A proline set within a helix, its nonpolar ring exposed among aromatic and charged side chains, marks this site on an alpha/beta fold hydrolase from Streptomycetaceae.

Target sequence: MGAQQPKWDQAGQMPSAVDTVTAWRAPQRRPVVVAVHGMEDSWQSWETLTGLLGAEHQVYALDLPWRAGNDYRWRQYGSPAHWLHQGLQAIPEPVDVLLGHSFGANAVLQYLAQCGPAGPAARTAVLAAPFYRPSTLVCDWSLYHQSFAGFRSVMTEGMRTRLGPRAAAMEADLLASMADKLIERIGPMGFLALYDQFVATTELNLSQVPIPALVLAGEHDQGLAGDRAQALAEAMPMADVQLSPEFGHFFHVDHARESYERITAFLRAHLVDADARSHDTATRELLHEPSAATRHTADPTEPLMTTQPQNGHTA

Starting minibinder, 69 residues: MELKLSAEERKKLTNKLTYPAIYMDEESFKEALAYFKKKAEEDDGKDEKIKIALEAYEVAFEIREKMKK

The two are predicted to dock like this:
């Protein structure tokens, strides 16, 4: 178990997980949701939505290398899917749901498409505002410039979302100037991180993704605008693509209630049915094969929870 | 005494070098990338600015290569 710390990583740059639920848990195991933030964002961006989800789910938010203020050197040591996989090692129980936003949604998508024979370490996925390049979008300078313009637009919207009501009180020129300074600080390395993930989506073998996935996006969000959403749905049979004319890119923040309602409706359709089939399978095994298998079919998520009800760690 | 660049100074220098490298003509780019690769090898990692310049050109290379597909 050798150390794998990259030279640029000064402790604390590695992925970590934050248990975002501190409320009393029911005696029954609750489904585990792992939230994956977008580029130049943070695990805290999930606060409102995870507060809603926490009533019926155990929620963790990963803190990943593409967080706000990063220098993008994590790219030298692994793909977004690699770093997501590393972050999942910090989760102390089996994962039921991977919930990603924007760049984080695409990290999940890449992870799901690149799982080995063991399959993904999750039973469902929710992809909020992902981006997809159908093969008909040729990777040329025109696409590069369009993509950079979209990048600027998304960073501006993110700035507005983070400022909340204060954004309404600011002059448009000031807000644009703040967004331009952010884009300047992110630089070409940050844009390359995004563009590389976008360009690579065409090559992902999405037909091999073996779990149900909900895709939520704004109808006019550039990541899935035009024929991109339909192309994604055709490439990924397990995806349920839902577009809303009311959603911007950051709807998980500014439309958190509706996001919650769509997510939980999806999860009820796919997690409850799997649990019912799981119990039925376990019952059949007990009736036909009296073996050691019966000793661990009750709850595959029962790790040795010796300290914390959420993750087994103390802060 | 030689002062190391701060993280912010490194990021600004990297960005300043990368944008021109993305848009320069192919021949000039190839020459510059080869030059900085050679300088980094000769320097054995001692000059932080040479290391940053190489990094900038490697980022630009990745972007430019995507336009050839």
């Amino acid at each position: 178990m050798g150390a794998q710390q990259p030279k640029w990583d000064q402790a604390g740059q590695m992925p970590s997980a934050v248990d975002t639920v501190t409320a009393w848990r029911a005696p029954q195991r609750r489904p585990v949701v792992v939230a994956v933030h977008g580029m130049e964002d943070s695990w805290q961006s999930w606060e409102t939505l995870t507060g809603l989800l926490g009533a019926e789910h155990q929620v963790y938010a990963l803190d990943l290398p593409w967080r706000a203020g990063n220098d993008y050197r994590w790219r030298q040591y692994g793909s977004p899917a690699h770093w997501l996989h590393q972050g999942l090692q910090a989760i102390p129980e089996p994962v039921d749901v991977l919930l990603g936003h924007s760049f984080g949604a695409n990290a999940v998508l890449q992870y799901l498409a690149q799982c080995g024979p063991a399959g993904p370490a999750a039973r469902t996925a929710v992809l909020a505002a992902p981006f997809y390049r159908p093969s008909t979008l040729v990777c040329d300078w025109s696409l590069y410039h369009q993509s950079f313009a979209g990048f600027r637009s998304v960073m501006t919207e993110g700035m507005r979302t983070r400022l909340g009501p204060r954004a309404a009180a600011m002059e448009a020129d000031l807000l644009a100037s703040m967004a331009d300074k952010l884009i300047e600080r992110i630089g070409p390395m940050g844009f390359l991180a995004l563009y590389d993930q976008f360009v690579a989506t065409t090559e992902l073998n999405l037909s091999q993704v073996p779990i149900p996935a909900l895709v939520l996006a704004g109808e006019h969000d550039q990541g899935l605008a035009g024929d991109r959403a339909q192309a994604l749905a055709e490439a990924m049979p397990m995806a349920d693509v839902q577009l809303s004319p009311e959603f911007g890119h950051f709807f998980h923040v500014d439309h958190a209630r509706e996001s919650y309602e769509r997510i939980t409706a999806f999860l009820r359709a796919h997690l409850v049915d799997a649990d019912a089939r799981s119990h039925d399978t376990a019952t059949r095994e007990l009736l036909h094969e009296p073996s050691a298998a019966t000793r661990h079919t009750a709850d595959p998520t029962e790790p040795l929870m010796t300290t914390q009800p959420q993750n087994g760690h103390t802060a | 005494m030689e002062l190391k660049l701060s993280a912010e100074e490194r990021k600004k220098l990297t960005n300043k070098l990368t944008y021109p490298a993305i848009y320069m003509d192919e021949e000039s780019f190839k020459e510059a990338l080869a030059y900085f690769k050679k300088k980094a090898e000769e320097d054995d990692g001692k000059d932080e600015k040479i290391k940053i310049a190489l990094e900038a050109y490697e980022v630009a290379f990745e972007i430019r290569e995507k336009m050839k597909k």

All structures and binding effects here are computed, not measured. The starting design has no reliable placement on the target. Each candidate makes one edit to the parent, the best design so far.

## Candidate 1: N15H

N15H, in the binder's first helix, is computed to be unfavorable and is dropped. Neither the asparagine nor the bulkier histidine gives a dependable complex, so contacts cannot explain the difference.

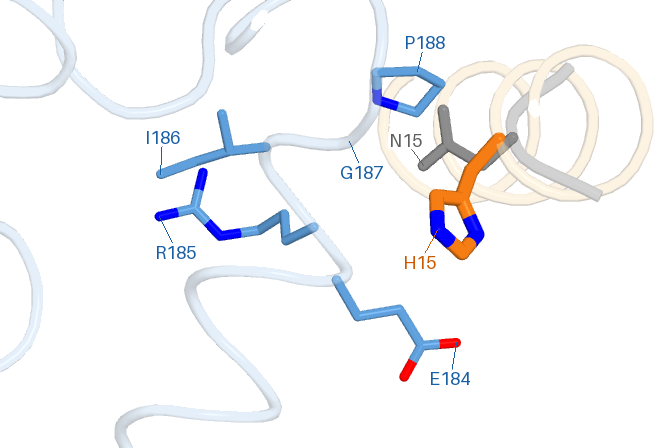
N15H, with the old side chain gray, the new one orange and target residues Glu184 to Pro188 blue. Each close-up shows one of several predicted models, with close polar atoms joined by dashes; the text counts only contacts that most of the models share.

## Candidate 2: M67I

Predicted binding is stronger with M67I, in the third helix, and the edit is kept. The binder now takes a defined position, with Ile67 against the target's Asp140, Trp141 and Tyr144. A branched side chain, less flexible than methionine, may fit this aromatic patch more firmly.

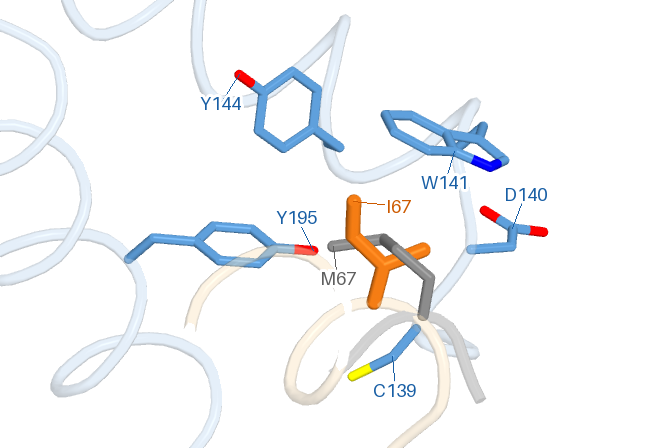
M67I beside target Asp140, Trp141 and Tyr144.

## Candidate 3: I22G

I22G, in the first helix, is predicted to be severely damaging. The parent's Ile22 rests on target Trp141, whereas the candidate has no trustworthy placement. Glycine removes that nonpolar contact and probably loosens the helix too. Isoleucine stays.

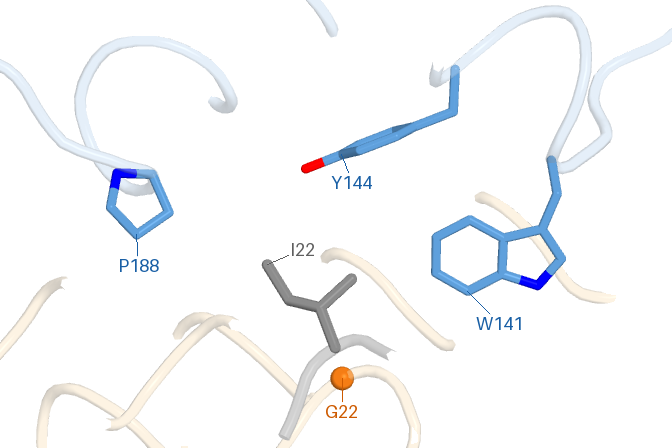
I22G with target Trp141, Tyr144 and Pro188.

## Candidate 4: T14V

The calculation strongly disfavors T14V, also in the first helix. The parent's Thr14 makes no persistent target contact, yet exchanging its hydroxyl for a methyl leaves the complex uncertain. The contacts offer no explanation, and threonine remains.

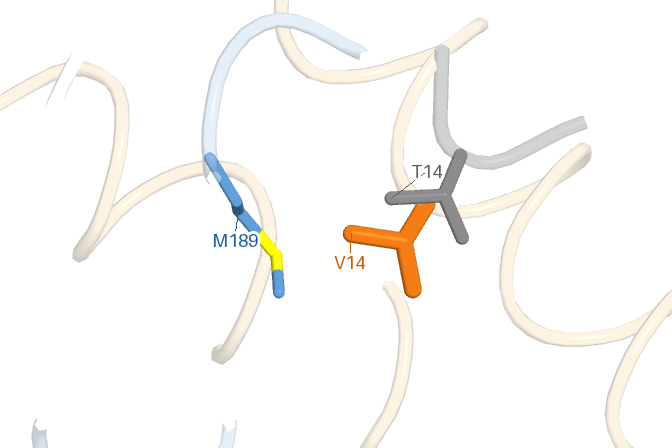
T14V near target Met189.

## Candidate 5: K66L

With K66L, in the third helix, predicted binding is much stronger, and this candidate becomes the parent. Lys66 lies against target Tyr195 and Asp196, forming a salt bridge with the latter. Leucine gives up the bridge, keeps both neighbors and adds target Val199, suggesting that nonpolar fit matters more here than charge pairing.

Elsewhere, binder Lys69 gains contact with target Cys139 and Val199, while binder Lys11 leaves the like-charged target Arg185. Both shifts may contribute.

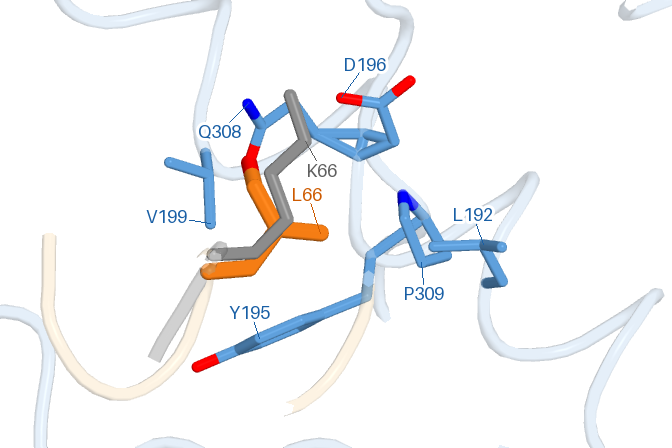
K66L among target Leu192, Tyr195, Asp196 and Val199.

## Candidate 6: E55L

E55L, earlier in the third helix, is computed to be highly unfavorable and is discarded. Glu55 touches target Met189, a seemingly suitable partner for leucine, but the edited binder finds no settled position. The carboxylate may matter on a target surface bearing several arginines.

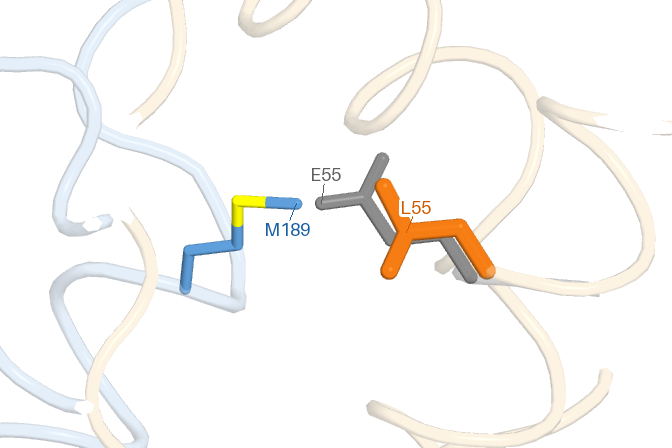
E55L laid onto the parent's pose, beside target Met189.

## Candidate 7: L66F

Predicted binding is far weaker with L66F, so the parent stands. Leu66 fits against target Tyr195, Asp196 and Val199, while phenylalanine yields no convincing complex. Its rigid ring may be too large for that space.

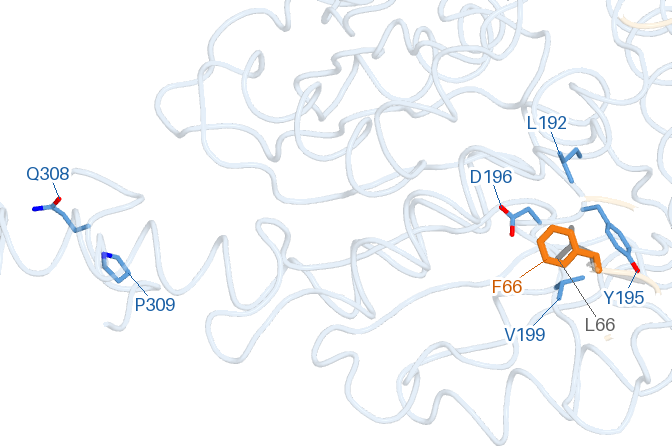
L66F with target Tyr195, Asp196 and Val199.

## Candidate 8: E62M

E62M, in the third helix, is predicted to be tolerated, with no clear gain, and is not adopted. Methionine preserves glutamate's contact with target Leu192 but loses its salt bridge to target Arg75. The bridge therefore appears dispensable, perhaps because water competes well for exposed charges.

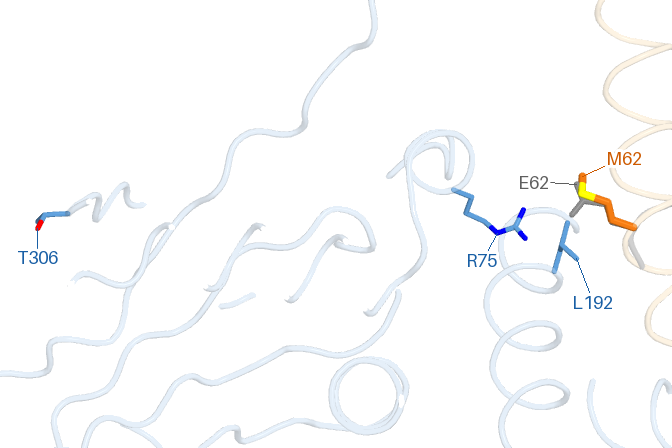
E62M near target Arg75 and Leu192.

## Candidate 9: T18A

T18A, in the first helix, is favored by the calculation and carried forward. Both threonine and alanine touch target Pro188, but alanine is smaller and better suited to a helix, which may let the surfaces settle together.

Binder Lys11 gains contact with target Tyr72 and Met189 and loses its hydrogen bond to the target backbone at Arg185. Binder Asn15 now bonds there instead of at Glu184, and binder Glu55 parts from Met189.

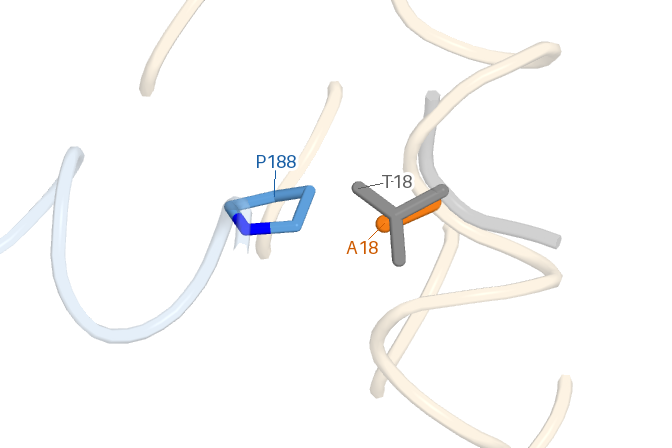
T18A beside target Pro188.

## Candidate 10: I67V

I67V leaves predicted binding essentially unchanged, and the parent keeps isoleucine. Valine retains the backbone-to-backbone hydrogen bond with target Asp140 and the packing against Asp140, Trp141 and Tyr144. Isoleucine's extra carbon seems to add little.

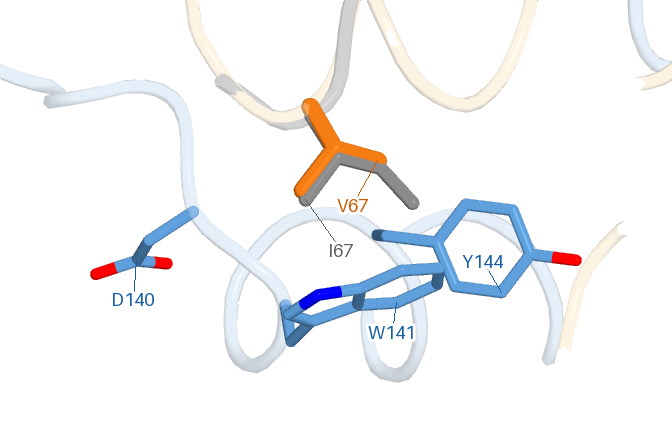
I67V with target Asp140, Trp141 and Tyr144.

## Candidate 11: L66I

L66I is strongly disfavored by the calculation and set aside. Isoleucine touches target Tyr195, Asp196 and Val199 just as leucine does, but distant contacts change. Binder Lys11 trades target Met189 for Ile186, and binder Asn15 loses hydrogen bonds to the target backbone at Ile186 and Met189, bonding at Glu184 instead. Branching nearer the backbone may shift the whole binder.

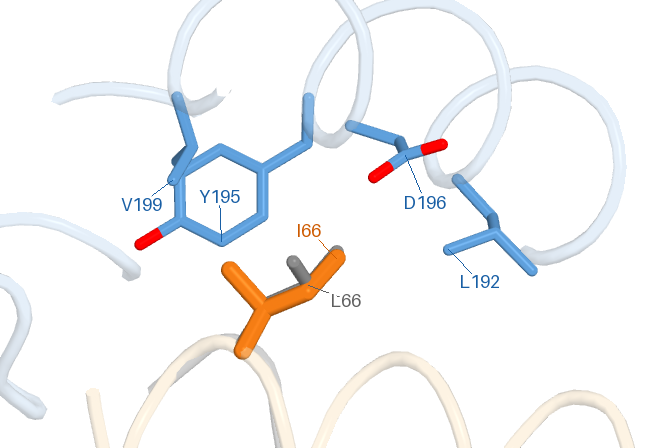
L66I among target Leu192, Tyr195, Asp196 and Val199.

## Candidate 12: Y19F

Y19F, in the first helix, is predicted to be advantageous and joins the parent. Tyr19 contacts target Pro188, and phenylalanine keeps that contact while also reaching target Phe148. Without a hydroxyl that needs water or a polar partner, the ring probably sits more easily among these nonpolar groups.

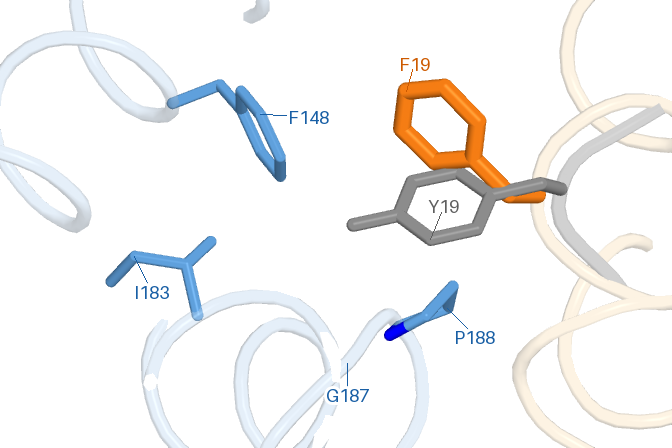
Y19F with target Phe148, Ile183, Gly187 and Pro188.

## Candidate 13: L66M

L66M makes predicted binding much weaker, and leucine is retained. Its packing against target Tyr195, Asp196 and Val199 gives way to an undefined complex. Methionine is also nonpolar, so its longer, unbranched and more flexible shape is the likely difficulty.

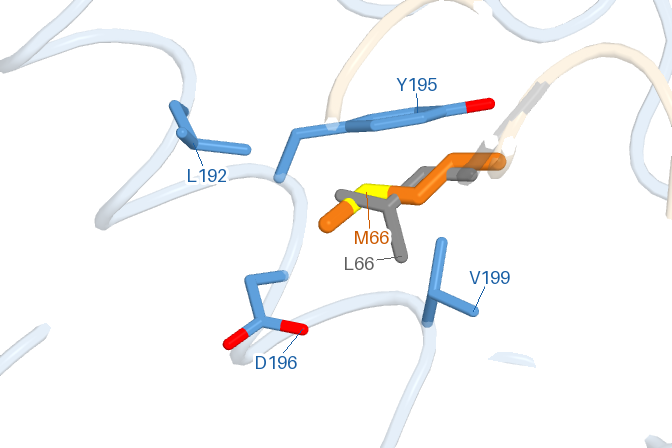
L66M beside target Tyr195, Asp196 and Val199.

## Candidate 14: L66F

On a parent now carrying T18A and Y19F, L66F is again computed to be very unfavorable and is dropped. No reliable arrangement replaces leucine's contacts with target Tyr195, Asp196 and Val199. The first-helix edits apparently do not help accommodate the ring.

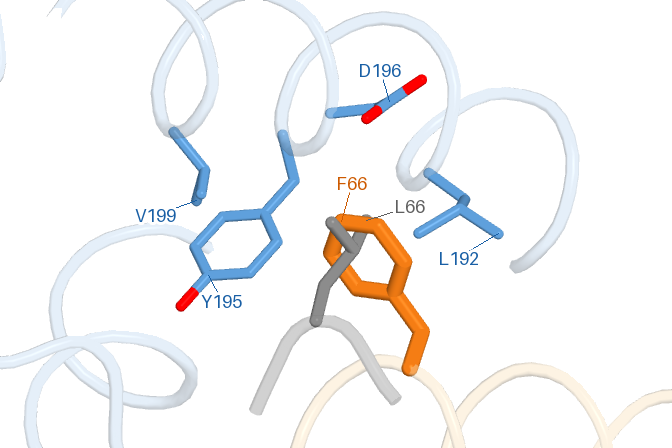
L66F near target Leu192, Tyr195, Asp196 and Val199.

## Candidate 15: V59F

The calculation heavily disfavors V59F, in the third helix, so valine stays. Val59 nestles among target Pro188, Met189 and Leu192, whereas the candidate cannot be placed with confidence. A large ring plausibly pushes these close surfaces apart.

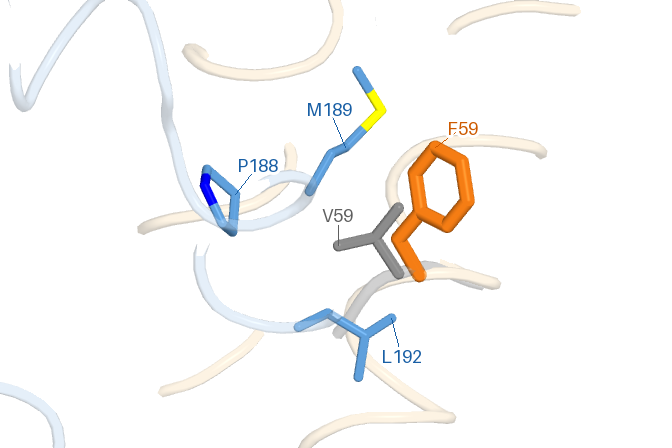
V59F with target Pro188, Met189 and Leu192.

## Candidate 16: A18E

A18E is predicted to be highly damaging and is not kept. Ala18 sits against target Pro188, and with glutamate the binding arrangement becomes uncertain. A longer, charged side chain probably crowds the proline, which offers it no polar partner.

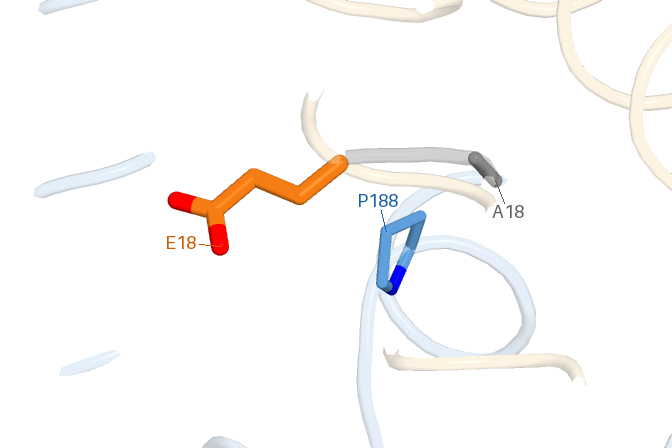
A18E laid onto the parent's pose, beside target Pro188.

## The resulting design

The best design is candidate 12, which combines T18A, Y19F, K66L and M67I. Its modelled interface is well defined, and its predicted binding is far stronger than that of the start.

Final sequence: MELKLSAEERKKLTNKLAFPAIYMDEESFKEALAYFKKKAEEDDGKDEKIKIALEAYEVAFEIRELIKK

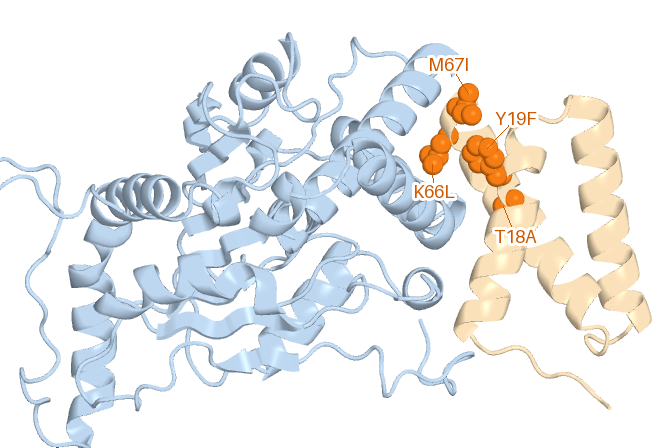
The final complex, with the target pale blue, the binder pale orange and side chains that differ from the start as orange spheres.

## What this target wants

The predictions favor two binder helices closely fitted around target Pro188 and Met189. On the first helix, they prefer a small alanine at 18, phenylalanine over tyrosine at 19, and isoleucine at 22 against target Trp141. Binder Asn15 hydrogen-bonds to the target backbone, and binder Thr14 touches Met189 in the final model. Binder Tyr23 and Ile63 both meet target Tyr144, although no edit tests them.

On the third helix, the calculation favors compact valine at 59, isoleucine or valine at 67, and specifically leucine at 66, where lysine, isoleucine, methionine and phenylalanine all fare far worse. Charges appear unequal in value: binder Glu55, paired with target Arg73 in the final model, is worth keeping, whereas binder Glu62 can give way to methionine.

The predictions argue against an aromatic ring at binder position 59 or 66, glutamate at 18 and glycine at 22. They also disfavor histidine at 15, valine at 14 and leucine at 55. Added nonpolar surface seems to help only where its shape matches the target.